# Mutational analysis of a minibinder designed against a cactus-like protein

The target was the NF-kappa-B inhibitor cactus-like protein of Diprion similis.

Target sequence: MITSDPVINGLVAYFNYFIKMEKSAFEDLFKRDRETGETIFHELAECGALRVLYRIHERTSGAFVNLIQIKNYRGELCTHVAARCHSGIRAINLIEILVLMGADVNERESCGGETVLHTTVFKRDYELAEWLCKHPQINLDARNYGRLTAFQI

Starting binder sequence: MMENLTNDQKDIIQLYVVPNTPGIVETLSYLYDKSEEEIEKIVDEFDEYREEYGEDGPIYQEIFYLQ

Co-folded model of the target and the binder:
């Protein structure tokens, strides 16, 4: 087998059927970086490439839900990267499109068990925190590995 | 040349540089509805810019660090 990951196999079949891309080029686009574990979505979140994210979402019909849930070797989703690297409106817009593409807004990163809402407290990112608190799927009771919610830290 | 980049051109350059993979021109052609020749022109101009001005140049900073 080229991979046992059904997410990657599904993406390859989709692109081969509809866009006729060469397999090697497609694999390189959706591979994880071997040293950092980052997907393209971590990298795009880090550089703040909002329009690129929307373009990918529009042209691929949202086929990346399982890829977007992969954590890098720091244990972070792409949404944690967006919240760490950006703030305010920029972070909000990045997290909004990443959640639209399938990121779980309540996912805990692997080191401290923290959600993006916990991250906003450490960063004092009150704009992002307010937006997250109003998000219809937010779990305000989510606890980190220390058993603390974002409101208790 | 690189002074009046459209948003699509900036986005093409971002996706060209970030994953740095050999098949990206076909992907960009699909995503942005441009011929591979058009994509190649954009990325070649950016590569020439990088050779001349490096990553400290204002256009590189605008695309990757200043939004």

Every structure and binding outcome described here came from computational prediction rather than measurement.

## 1. Positions 8, 19, 32 and 67

Mutating binder Asp8 to Trp, Pro19 to Lys, Tyr32 to Gln and Gln67 to Asp was predicted to be strongly deleterious relative to the starting design. Asp8 had formed a salt bridge with target Arg55, against which Tyr32 also rested. Pro19 had contacted target Leu29 and Ile40, and Gln67 had made a backbone hydrogen bond to target Arg90. The variant could not be placed reliably on the target. Losing a charge pair and bringing lysine to a nonpolar patch were both plausible causes. The starting design remained the running best.

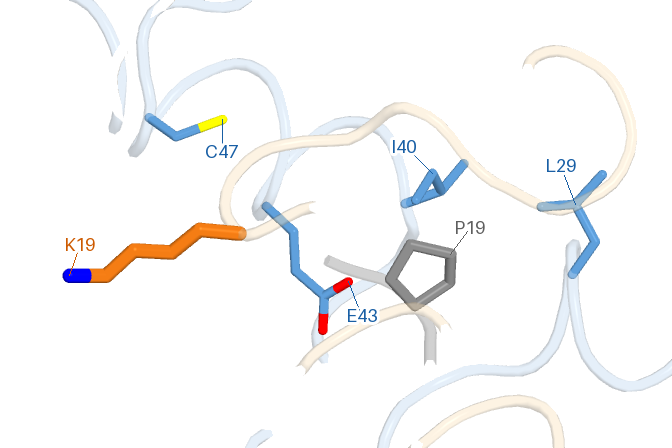
Pro19 (gray) to Lys (orange), overlaid on the earlier pose, with target Leu29, Ile40, Glu43 and Cys47 in blue. Throughout, dashed lines are the polar contacts of just the one model drawn; the text goes by what most predictions agree on, which may be fewer bonds.

## 2. Positions 11, 18, 21 and 32

The design combining Asp11 to Gln, Val18 to Ala, Thr21 to Pro and Tyr32 to His ranked far worse and was discarded. Its binding geometry was uncertain. In the running best, Asp11 lay against target Arg51 and Val52 and formed a salt bridge with the arginine, which neutral glutamine could not reproduce. Val18, Thr21 and Tyr32 had touched target Glu43, Asp28 and Arg55, respectively, so any of the four mutations could have contributed.

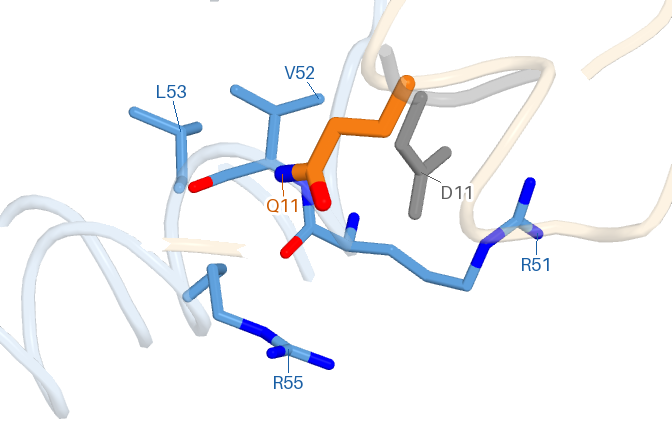
Asp11 to Gln, overlaid on the earlier pose beside target Arg51, Val52 and Arg55.

## 3. Positions 7, 27 and 30

Computed binding went down with Asn7 to Glu, Thr27 to Ile and Tyr30 to Lys. Tyr30 had leaned on target Ile19 and Arg59 and hydrogen-bonded to the arginine's backbone, whereas Lys30 kept only the bond from its own backbone to Arg59. Losing the aromatic ring may have outweighed the new contacts: Ile27 exchanged target Met21 for Ala25, Phe26 and Leu29, and binder Asp8 gained a salt bridge to target Arg51. Glu7 stayed against that same arginine. None of these mutations was kept.

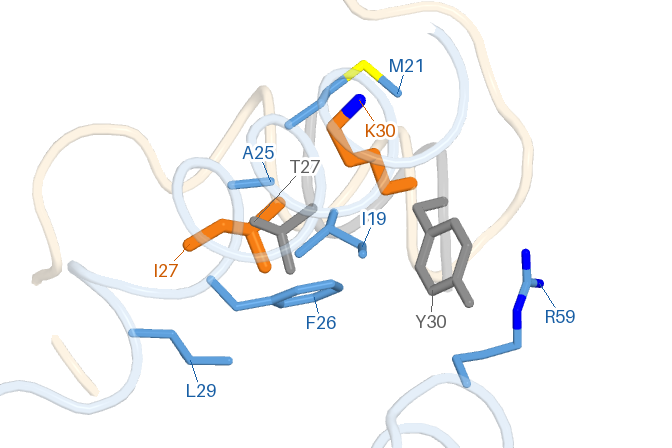
Tyr30 to Lys and Thr27 to Ile, with target Ile19, Met21, Ala25, Phe26, Leu29 and Arg59.

## 4. Positions 7, 14 and 39

Together, Asn7 to Leu, Gln14 to Leu and Ile39 to Val were predicted to be beneficial, and this design became the running best. In the first helix, Gln14 had only grazed target Ala49 and Val52, whereas Leu14 settled against target Cys47 and Ala49. These small, largely nonpolar residues probably suited leucine better than an amide. Leu7 retained the contact with target Arg51, and position 39, in the third helix, had no consistent partner in either design. Binder Thr27 and Tyr30 also gained contacts with target Phe26 and Phe18, respectively. The benefit could not be assigned to any one mutation.

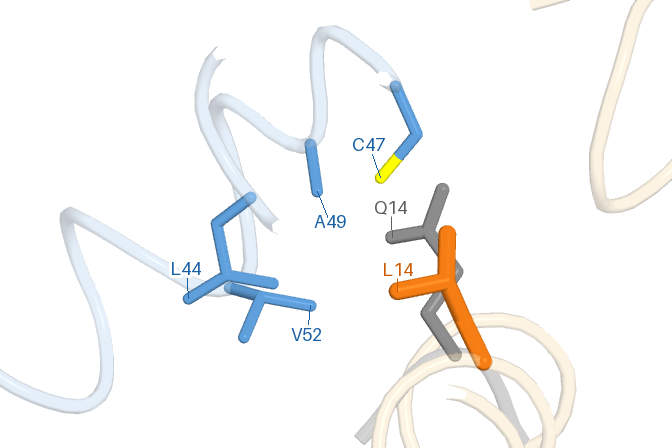
Gln14 to Leu, with target Leu44, Cys47, Ala49 and Val52.

## 5. Positions 10, 33 and 67

Lys10 to Glu, Asp33 to Gln and Gln67 to Tyr were jointly disfavored by the calculation and were dropped. Glu10 formed a salt bridge with target Arg51, which Lys10 had scarcely reached. However, loop residue 33 lost its salt bridge to target Arg59 and merely rested against it. Tyr67 preserved the backbone hydrogen bond to target Arg90. One reading was that the new charge pair did not compensate for the old one.

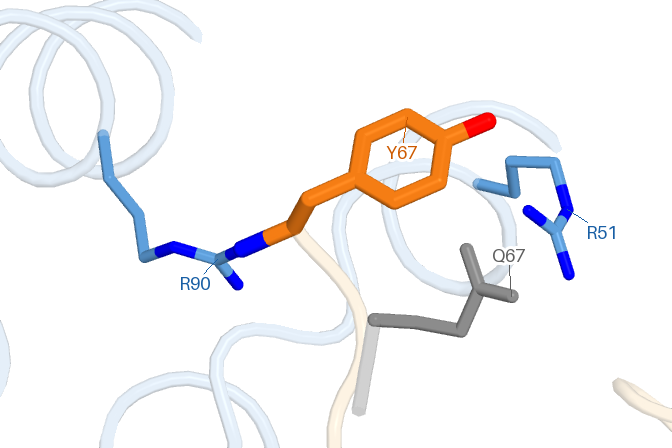
Gln67 to Tyr, with target Arg51 and Arg90.

## 6. Positions 7, 18, 31 and 33

Changing Leu7 to Lys, Val18 to Ile, Leu31 to Asn and Asp33 to Asn was predicted to destabilize the complex greatly, so the running best stood. No dependable pose emerged, but the earlier contacts suggested several liabilities. Polar asparagine replaced a leucine nestled among target Phe26, Arg55, Ile56 and Arg59. Position 33 lost the charge that paired with target Arg59, and Lys7 put a positive charge where leucine had met target Arg51. The effect of enlarging Val18, beside target Glu43, was unclear.

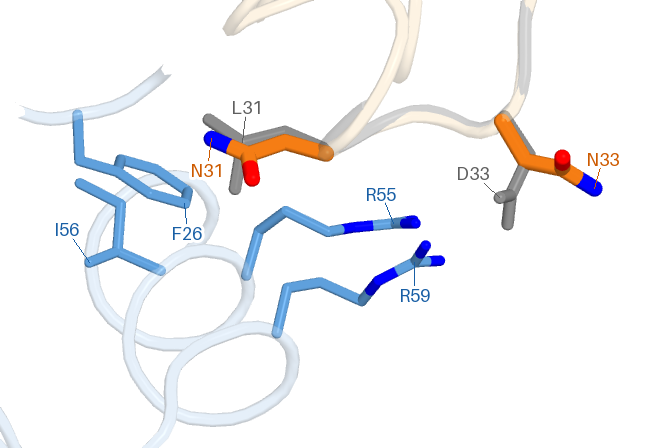
Leu31 to Asn and Asp33 to Asn, overlaid on the earlier pose with target Phe26, Arg55, Ile56 and Arg59.

## 7. Positions 14, 26 and 32

With Leu14 to Lys, Glu26 to Lys and Tyr32 to Phe, computed binding fell sharply, and the design was set aside. Position 14 gave up its contacts with target Cys47 and Ala49 and brought a positive charge near target Arg51, making repulsion a likely contributor. The other changes looked milder. Position 26 traded a glancing contact with target Met21 for one with Glu22, and Phe32 still lay against target Arg55.

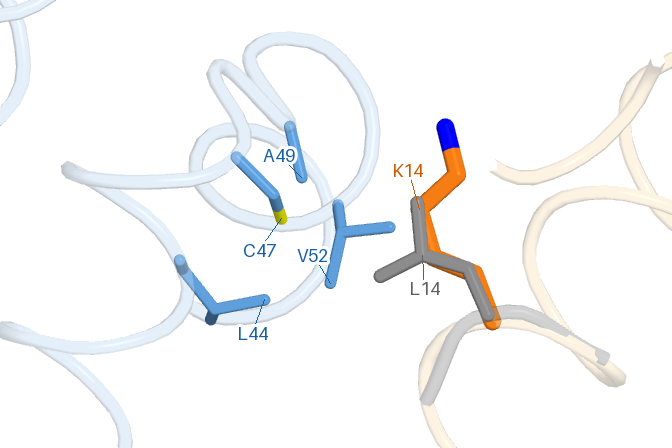
Leu14 to Lys, with target Leu44, Cys47, Ala49 and Val52.

## 8. Position 31

The single mutation Leu31 to Val ranked far worse and was not retained. From the second helix, leucine had contacted target Phe26, Arg55, Ile56 and Arg59, with a backbone hydrogen bond to Arg55. Valine reached only Phe26 and Arg55 and lost that bond. Neighboring binder Tyr30 also lost its packing against target Phe18 and Arg59 and its bond to the Arg59 backbone. Hydrophobicity alone was evidently insufficient, and the shorter, β-branched valine probably lacked the reach and shape to seat this part of the helix.

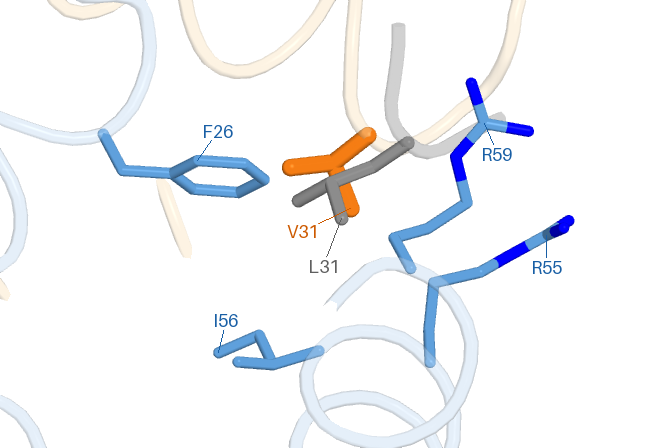
Leu31 to Val, with target Phe26, Arg55, Ile56 and Arg59.

## 9. Positions 7, 8 and 11

The calculation strongly disfavored the combination of Leu7 to Ala, Asp8 to Glu and Asp11 to Asn, leaving the running best unchanged. With no trustworthy pose, the causes could only be inferred. Alanine offered less surface to target Arg51, and asparagine lacked the charge for Asp11's salt bridge to that residue. Glutamate preserved the charge that had paired with target Arg55 but held it on a longer side chain.

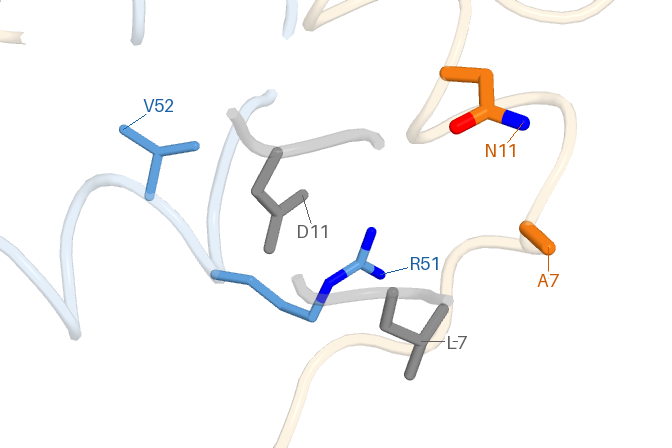
Asp11 to Asn and Leu7 to Ala, overlaid on the earlier pose with target Arg51 and Val52.

## 10. Position 27

Thr27 to Val was predicted to stabilize the complex and gave a new running best. Threonine had touched target Ala25 and Phe26 and hydrogen-bonded to the Ala25 backbone. Valine, with a methyl in place of the hydroxyl, instead met target Met21 and Leu29. Nearby, binder Glu26 gained contact with target Met21, and binder Tyr30 shifted from target Phe18 and Phe26 to Ile19 and Met21. The gain belonged to this mutation alone, suggesting that nonpolar packing here was worth more than the hydrogen bond.

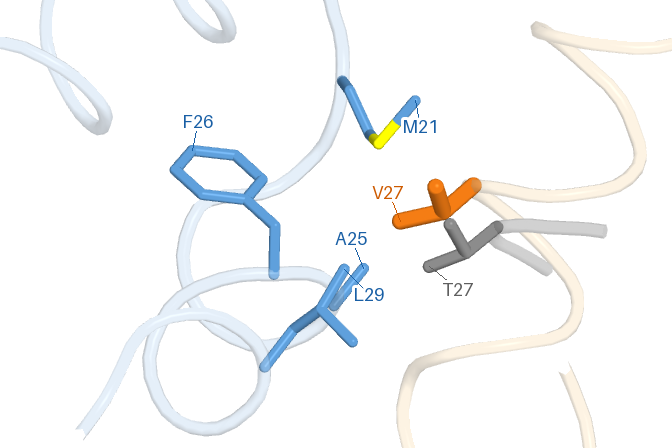
Thr27 to Val, with target Met21, Ala25, Phe26 and Leu29.

## 11. Position 9

Gln9 to Glu was predicted to be neutral, and the running best was unchanged. Neither side chain consistently touched the target. Target Arg55 lost its salt bridge with binder Asp8 and gained one with binder Asp33, changes that may have roughly cancelled.

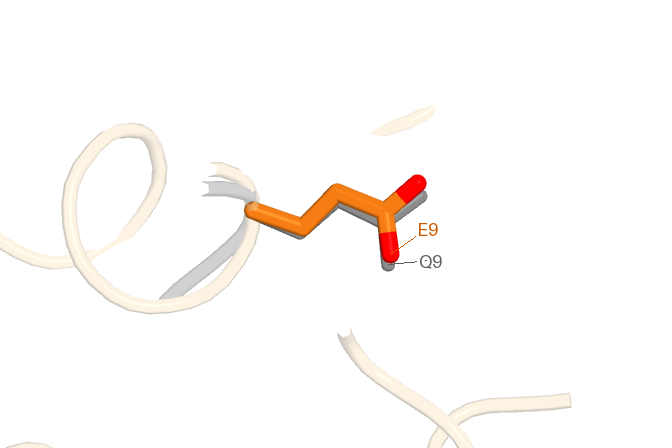
Gln9 to Glu, with no target residue near enough to be drawn.

## 12. Positions 7, 19 and 43

A design carrying Leu7 to Phe, Pro19 to Ala and Val43 to Leu ranked far worse and was discarded. Leu7 had contacted target Arg51, and Pro19 had met target Leu29 and Ile40, while Val43 in the third helix had no persistent target contact. The variant's placement was unreliable, and the contacts did not reveal which mutation was responsible.

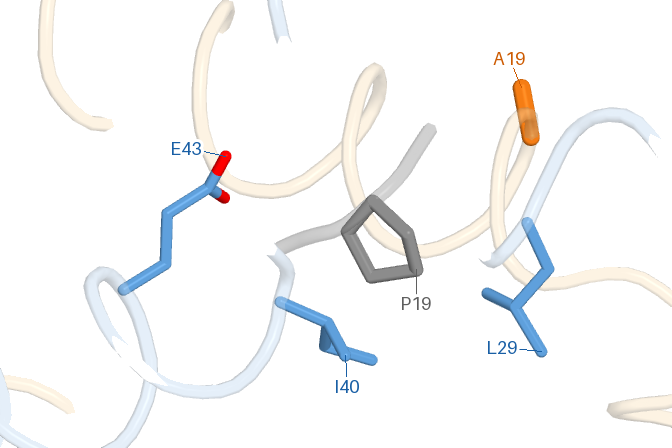
Pro19 to Ala, overlaid on the earlier pose with target Leu29, Ile40 and Glu43.

## 13. Positions 18, 26 and 32

Val18 to Ala, Glu26 to Ala and Tyr32 to Phe were together predicted to be highly deleterious and were not adopted. Val18 had rested on target Glu43, but alanine only brushed it and Ile40. Ala26 lost glutamate's contacts with target Met21 and Ala25 and its hydrogen bond to the Glu22 backbone. Phe32 remained against target Arg55, yet target Arg59 lost its hydrogen bond with binder Leu31 and its salt bridge with binder Asp33. The shortened side chains offered a plausible explanation, although a cost from removing the tyrosine hydroxyl could not be excluded.

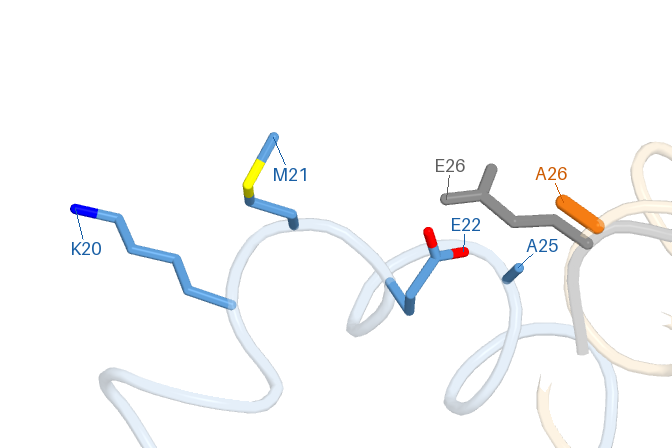
Glu26 to Ala, with target Lys20, Met21, Glu22 and Ala25.

## 14. Positions 21, 30 and 33

Computed binding dropped steeply on mutating Thr21 to Trp, Tyr30 to Gln and Asp33 to Tyr, and the running best was retained. Trp21 spread beyond threonine's partner, target Asp28, onto Leu29, Phe30, Lys31 and Ile40. Gln30, however, lost tyrosine's packing against target Ile19, Met21 and Arg59, keeping only its own backbone bond to Arg59. Tyr33 touched and hydrogen-bonded to that arginine but could not form a salt bridge. The broader contact at position 21 apparently did not offset these losses, and may itself have been unfavorable.

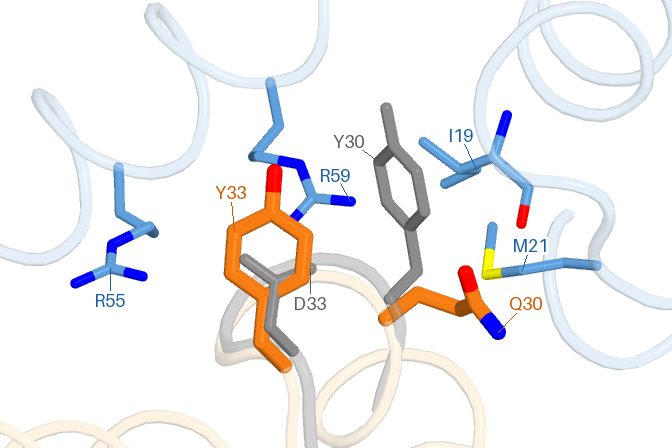
Tyr30 to Gln and Asp33 to Tyr, with target Ile19, Met21, Arg55 and Arg59.

## 15. Positions 9, 19, 50 and 66

The combination of Gln9 to Glu, Pro19 to Ala, Arg50 to Tyr and Leu66 to Asn ranked better and became the running best. Ala19 touched target Leu29 and Ile40 more lightly than proline had, while binder Val18 gained contact with Ile40. Positions 9, 50 and 66 had no lasting target contacts before or after, so the interface explained little. Alanine may have suited the first helix better than proline, but its effect was not isolated. Its presence here did suggest that design 12 had suffered from Phe7, Leu43 or that particular combination.

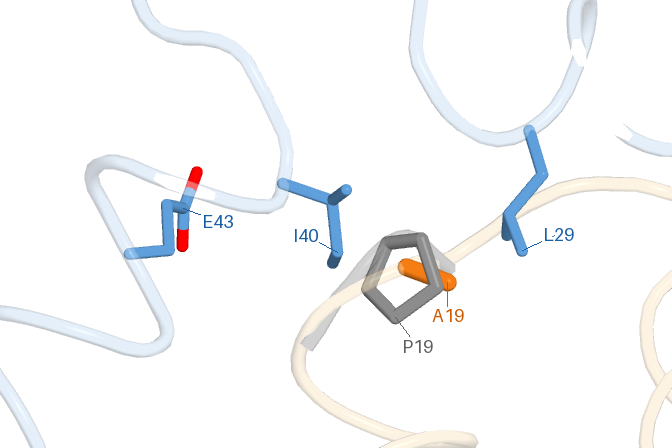
Pro19 to Ala, with target Leu29, Ile40 and Glu43.

## 16. Positions 19, 24, 31 and 32

Ala19 to Leu, Ile24 to Phe, Leu31 to Asp and Tyr32 to Gln were predicted to destabilize the complex severely and were rejected. No credible binding geometry was obtained. Aspartate removed the nonpolar side chain that had met target Ile56 and Arg59, consistent with the earlier sensitivity of position 31, and Gln32 removed the ring beside target Arg55. Added bulk at positions 19 and 24, which had both skimmed target Leu29, might also have caused crowding.

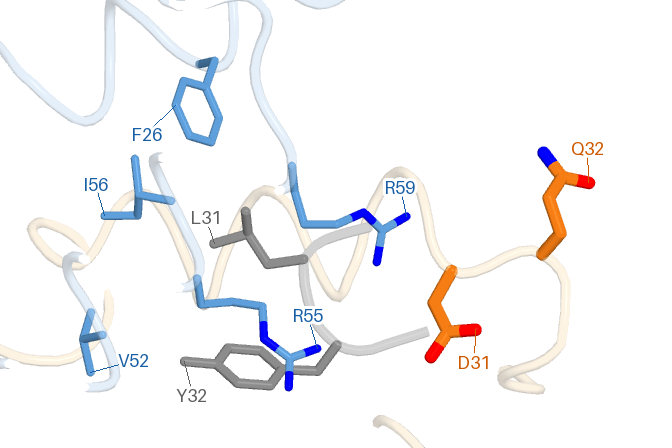
Leu31 to Asp and Tyr32 to Gln, overlaid on the earlier pose with target Phe26, Val52, Arg55, Ile56 and Arg59.

## The resulting design and the target's preferences

Design 15 was the best overall, ranking far above the start with a confidently predicted interface. It carried Asn7 to Leu, Gln9 to Glu, Gln14 to Leu, Pro19 to Ala, Thr27 to Val, Ile39 to Val, Arg50 to Tyr and Leu66 to Asn.

Final binder sequence: MMENLTLDEKDIILLYVVANTPGIVEVLSYLYDKSEEEVEKIVDEFDEYYEEYGEDGPIYQEIFYNQ

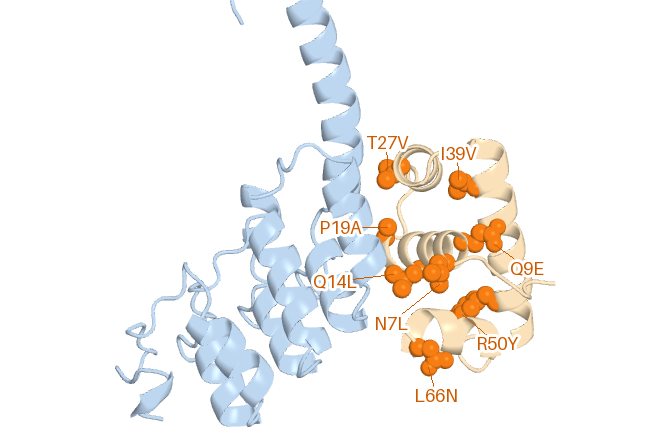
The final complex, with the target in pale blue, the binder in pale orange and side chains differing from the start as orange spheres.

The predictions favored a binder that met the target's arginines with acidic residues and covered the neighboring surface with nonpolar ones. Binder Asp8, Asp11 and Asp33 paired with target Arg55, Arg51 and Arg59, respectively, and the backbone of binder Gln67 bonded to target Arg90. Along the first helix, Leu7 met target Arg51, while Leu14, Leu15 and Val18 together covered target Ile40, Glu43, Ala49 and Val52. In the second, Val27 met target Leu29, Leu31 reached target Ile56, and the rings of Tyr30 and Tyr32 lay against target Arg59 and Arg55.

The clearest predicted preferences, each isolated by a single mutation, were for valine over threonine at position 27 and leucine over valine at position 31. With less certainty, the combined mutations argued against lysine near target Arg51, neutral replacements for Asp11 or Asp33, shortening Val18 or Glu26, and polar, nonaromatic side chains in place of Tyr30, Leu31 or Tyr32.